Target, the nitrite reductase (NADH) small subunit from Streptomyces: MSTPARKSRKVTAMTTMTPASAAPVDPADSTADWSAVCPLDVLPVEHGRAALLPDGSAVALFRLHTGEVYAVGNLDPFSGAPVICHGIVGDRDGVPVVTGPLGKEVFELATGRCLDDETARLPVHDVRLTGRVIEVSARRNTVETLVG

Starting binder, a 93-residue minibinder: MTEEELAEEILKLYEELPEKFRKDEEIRKIMEHLKDEENVGVAGLALADYLELQIEKGVKPIIIPEEPEDEEERLEFIRELVKEAVEEAKKNQ

In silico complex, binder last:
């Protein structure tokens, strides 16, 4: 479950390693619900697929030519429709992005930030590979929820 | 088939959906995009995806084959996906 140990940090850091010990527990893993979604081979390079997590969240999964896999919310905040998985993957100066298929707004895959409107953001879910299986966390790394 | 014909077909299929899907806010948002011909294909794909996700309890991705490059074939492909998804949704009351 957690990384070997520990670290955590913040810088945590600094360790020297310290034997130590009484390092704080990193609660991130205790709040994450990881779900096996699909084998990596099922996800075509630079093409999106939708998946439904156990909590009802729909995510758009993208596999890049670099081997990276991202999971973002499938709901397009501009159109109100769950279409992000049909977007076009690209990059801006090496930063992976997806362009929404309806309004053509561009979102960074790592942060969810919209490059066309700083008030908009996709939720971003942690992704990991266990063997050749893509697992996605229900926990969102950056939650800028709509505040009315 | 044309985008207009596809939009008409999707509207008819939507009316056949169980009430819980017709009241679903995300489905309603998808349906709003049928008004713009340029969006009809994406709206059809999104509707089929969303229905499949709601029917398939549990965590499984929806695997959609690559769309045909020919536009008429692409629209027919989307029509079949929506029709299949709606048929499954009607069974999954």

Binder helices 3 and 4 lie against the target loops that carry S79 to H86, P101 and L102. A short binder strand and its flanking loops run beside target R49 to P54, also reaching V37, C38 and V42. All structures and binding effects described here are computed, with no experimental measurements behind them. Each variant is compared with the template, the best design so far, which is initially the starting binder.

## Variant 1: A46M

Binder A46, in helix 4, just brushes target P82, V83 and H86. With A46M the design falls far behind in the prediction, and no reliable bound arrangement emerges. Light contact need not mean spare room: methionine is probably too long to fit where the helix approaches this loop.

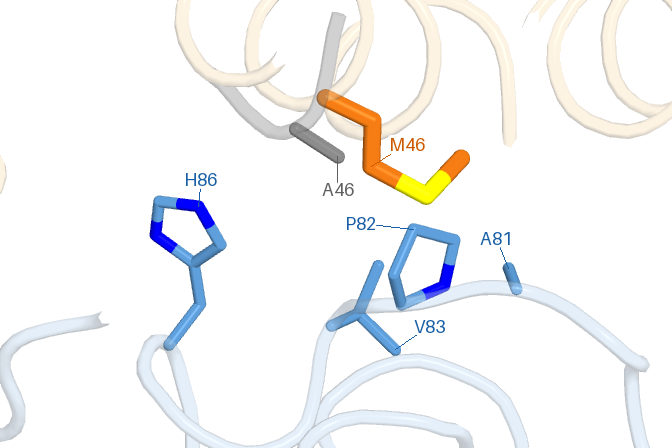
A46M beside target A81, P82, V83 and H86, with the old side chain in gray, the new one in orange and target residues in blue. Each close-up shows one of several predicted models, with close polar atoms joined by dashes; the description keeps to bonds found in a majority of the models.

## Variant 2: K29T+I64Y

Binder K29, in helix 3, rests against target G80, while I64, just past the strand, makes a backbone hydrogen bond to target R49. Together the substitutions are predicted to stabilize the complex, and this variant becomes the template. T29 keeps the G80 contact, and Y64 lies against target H86. An aromatic ring is a plausible partner for histidine, but neither substitution is tested alone, so the credit cannot be assigned.

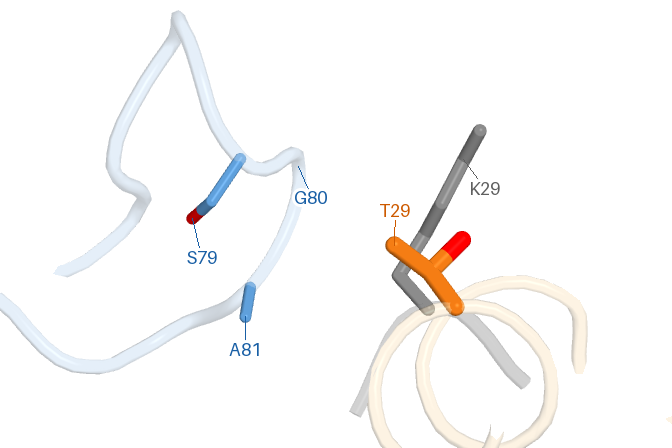
K29T with target S79, G80 and A81.

## Variant 3: D49S

Binder D49, in helix 4, hydrogen-bonds to target H86. Predicted affinity is essentially unchanged by D49S, and the template stays. Serine keeps the hydrogen bond, while binder T29 gains contact with target A81 and binder Y50 with target P82. In this setting a small polar group seems to serve as well as a negative charge.

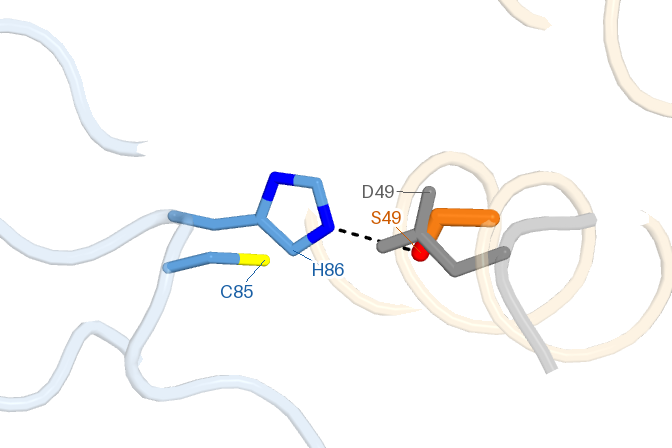
D49S with target C85 and H86.

## Variant 4: L53V+K60N

Binder L53, in helix 4, covers target A50, A51 and L52, and binder K60, in the strand, grazes target V37, A50 and A51. The pair is expected to reduce affinity. The binder shifts, N60 forms a backbone hydrogen bond with target A50, and V53 retains target A50 and L52 but loses A51. Poorer coverage by the shorter valine may be responsible, although K60N could also contribute.

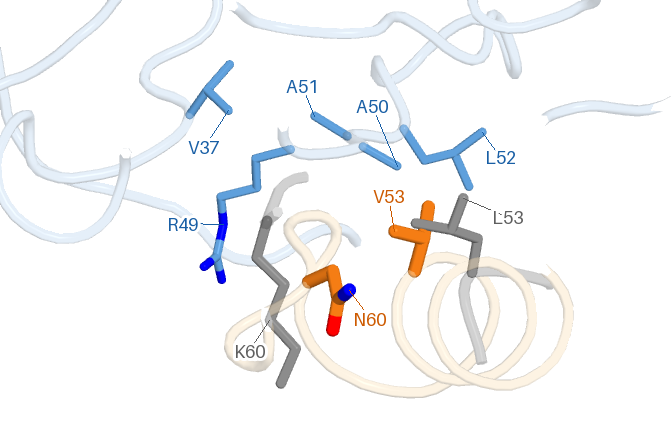
L53V+K60N with target V37, R49, A50, A51 and L52.

## Variant 5: L53F

Here the binder leucine over target A50, A51 and L52 becomes phenylalanine. Predicted affinity increases, and L53F joins K29T+I64Y in the template. F53 preserves the leucine's contacts and also reaches target A58. The small alanines probably leave room for a broad ring, which can bury more of this nonpolar surface.

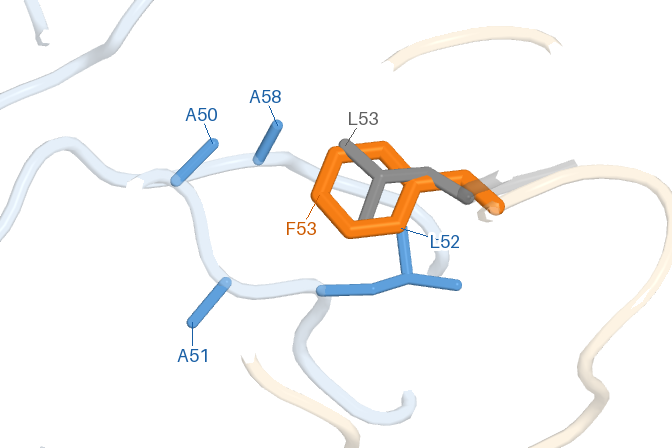
L53F with target A50, A51, L52 and A58.

## Variant 6: L45I

Binder L45, in helix 4, leans on target H86. L45I is predicted to destabilize the complex severely. Isoleucine still touches H86, so the contacts alone do not explain the loss. Its branch sits closer to the backbone than leucine's, which may suit both the helix and the local packing less well.

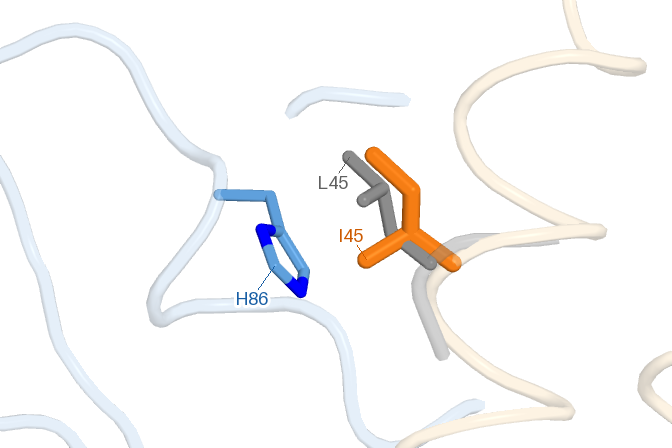
L45I with target H86.

## Variant 7: D49S+Y64E

Binder D49 hydrogen-bonds to target H86. In the current template, binder Y64 lies along target R49 and bonds to it through the backbone. Replacing both brings a large decrease in predicted affinity. S49 has no lasting target contact, and E64 only skims R49, despite their opposite charges. Because D49S was neutral on an earlier template, suspicion falls on losing the tyrosine, though the substitutions may compound each other.

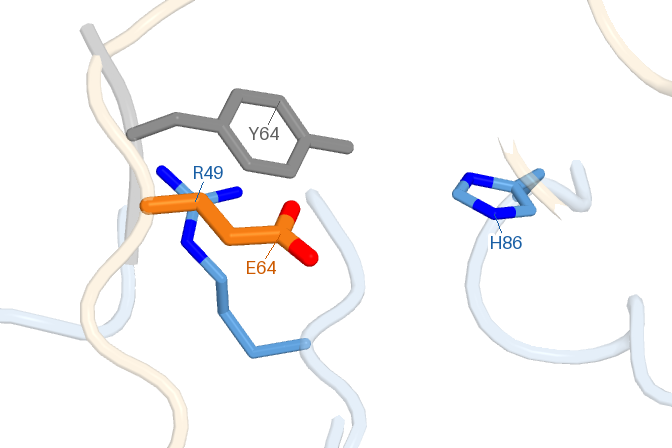
Y64E with target R49 and H86.

## Variant 8: E38Y

Binder E38, in helix 4, has no persistent contact with the target. E38Y comes out behind in the prediction. Tyrosine finds no steady partner either, leaving the result unexplained by direct contacts. Glutamate may contribute through longer-range electrostatics or by stabilizing its own helix.

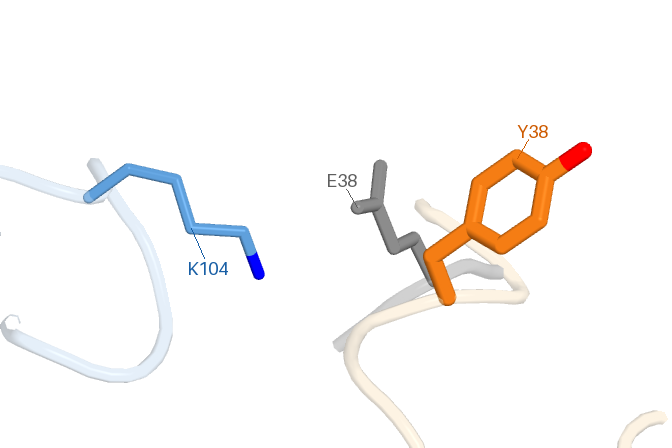
E38Y with target K104.

## Variant 9: A46S+Y64W

This variant changes binder A46, lightly touching target P82, V83 and H86, and binder Y64, which lies against target R49. It is expected to reduce affinity sharply. S46 gains a hydrogen bond to the backbone of P82, while W64 keeps the backbone bond to R49 but no longer nestles against that residue. Either crowding at binder position 46 or a poorer ring fit at 64 could be the cause. An added hydrogen bond does not guarantee a better design.

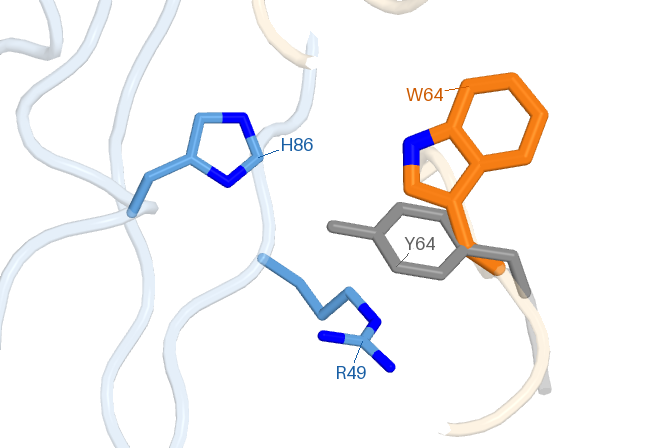
Y64W with target R49 and H86.

## Variant 10: A46L+I62L

Binder A46 sits at the edge of target P82, V83 and H86. Binder I62, in the strand, contacts target A50 and pairs with its backbone. The double substitution lands far behind in the prediction, without a dependable binding geometry. The resemblance to A46M suggests that leucine is also too bulky at position 46, but I62L removes a strand-favoring residue and may share the blame.

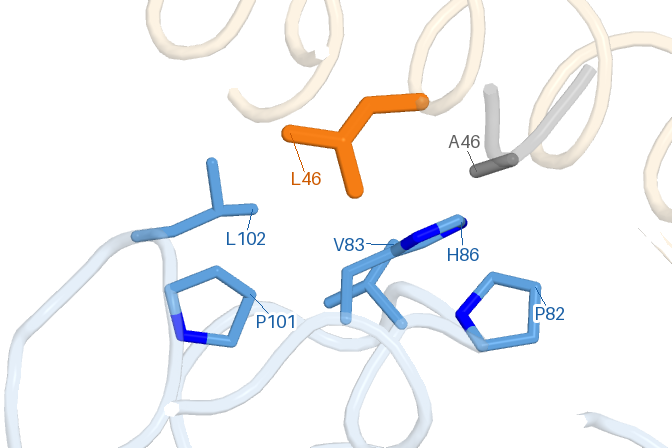
A46L with target P82, V83, H86, P101 and L102.

## Variant 11: L45Y

The binder leucine against target H86 now becomes tyrosine. Predicted affinity decreases, though less than with L45I. Y45 maintains the H86 contact, so again no missing partner accounts for the result. Since both an isomer and a larger ring fare worse, the position appears to prefer leucine's particular shape.

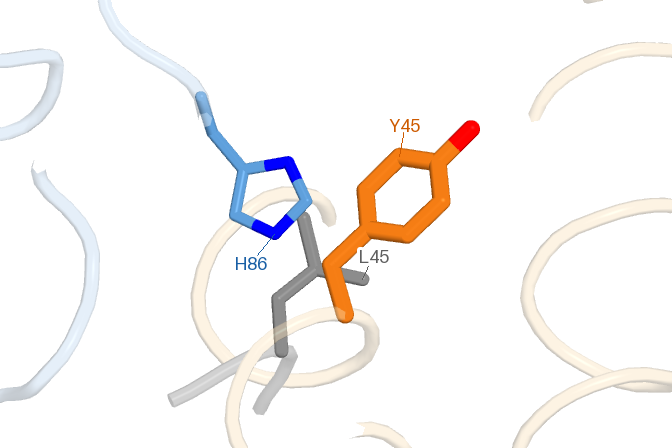
L45Y with target H86.

## Variant 12: E56N

Binder E56, in the loop after helix 4, makes only glancing contact with target L52. E56N is predicted to destabilize the complex. Asparagine has no consistent target contact, but losing so faint an interaction is a thin explanation. The change in charge or loop preference may matter more.

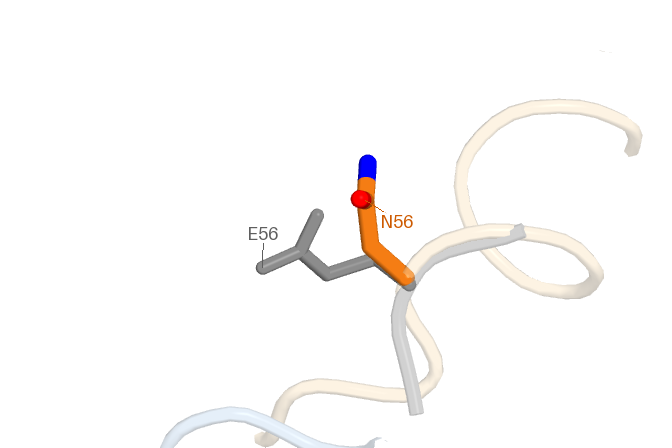
E56N, with the old binder laid onto the new pose and no target residue close enough to be drawn.

## Variant 13: E38L

Binder E38, which lacks a steady target partner, is next replaced by leucine. Predicted affinity drops steeply. L38 makes no lasting contact, and elsewhere binder F53 loses touch with target A58, hinting at a subtle change in how helix 4 sits. As with E38Y, exchanging an acid for a largely nonpolar side chain seems unfavorable here, though the mechanism is unclear.

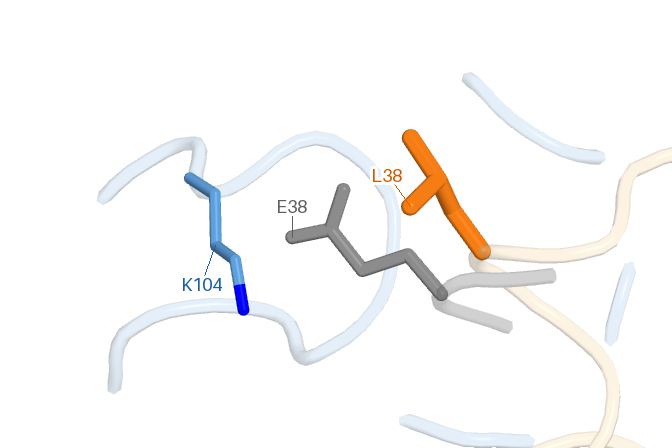
E38L with target K104.

## Variant 14: I63S

Binder I63, in the strand, sits against target V42. I63S is expected to reduce affinity. Serine gives up V42 and only brushes target R49. The likely cost is the loss of a hydrophobic contact that a short, polar side chain cannot replace.

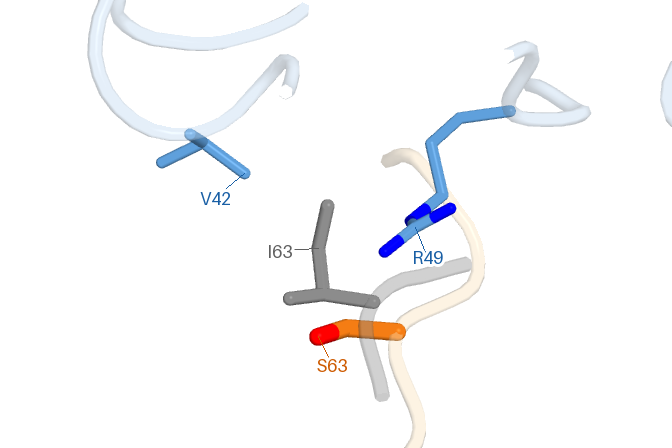
I63S with target V42 and R49.

## Variant 15: P61V

Binder P61, in the strand, contacts target V37 and C38. P61V comes out far ahead in the prediction and becomes the template. The binder shifts, and V61 keeps both contacts, adds target A51 and forms a backbone hydrogen bond with target M17. Binder Y50 also gains a hydrogen bond to target N74 and contact with target P82. Proline lacks a backbone NH, whereas valine supplies one and favors strands, so the substitution probably permits fuller strand pairing while preserving hydrophobic contact.

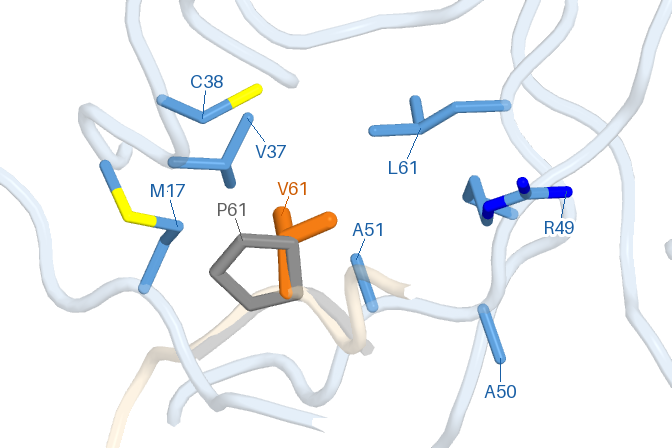
P61V with target M17, V37, C38, R49, A50, A51 and L61.

## The resulting design

The best design overall carries K29T+L53F+P61V+I64Y: MTEEELAEEILKLYEELPEKFRKDEEIRTIMEHLKDEENVGVAGLALADYLEFQIEKGVKVIIYPEEPEDEEERLEFIRELVKEAVEEAKKNQ

It is far ahead of the starting binder in the prediction, and its interface is modelled with confidence. The binder strand now pairs on both sides, through K60 and I62 with target L52 and A50, and through V61 and I63 with target M17 and T15. Binder A48, E52, I62 and Y64 gather around target M14, and Y64 also hydrogen-bonds to target H86.

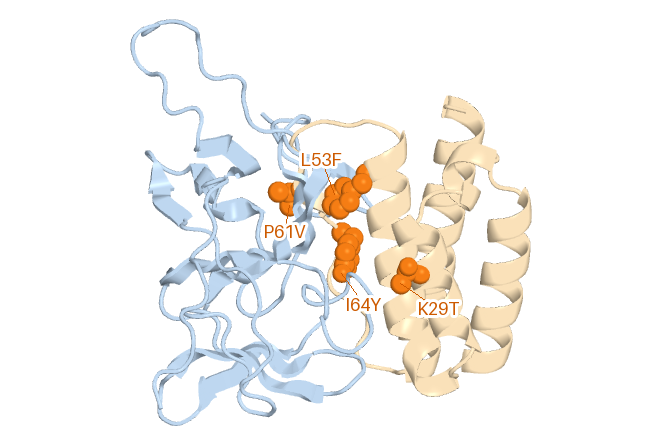
The whole final complex, with the target in pale blue, the binder in pale orange and side chains that differ from the start as orange spheres.

## What this target wants

The predictions favor a binder strand with backbone groups free to pair and hydrophobic side chains: valine at 61 against target V37, C38 and A51, and isoleucine at 63 against target V42. They also favor phenylalanine at binder 53, over target A50 to L52 and A58. Tyrosine at 64, beside target R49 and H86, belongs to the best design, although it was only ever changed alongside another position.

Near target H86, the preferred binder residues are leucine at 45, a small alanine at 46 and a hydrogen-bonding side chain at 49, where serine matched aspartate in one setting. Binder I30, H33, N39 and V42 hold the target loops around S79, P82 and L102 in both the starting and final models, but were never varied.

The predictions argue against bulk at binder 46, isoleucine or tyrosine at 45, proline at 61 and a small polar residue at 63. They also favor keeping the glutamates at binder 38 and 56, even though these make little or no direct contact with the target.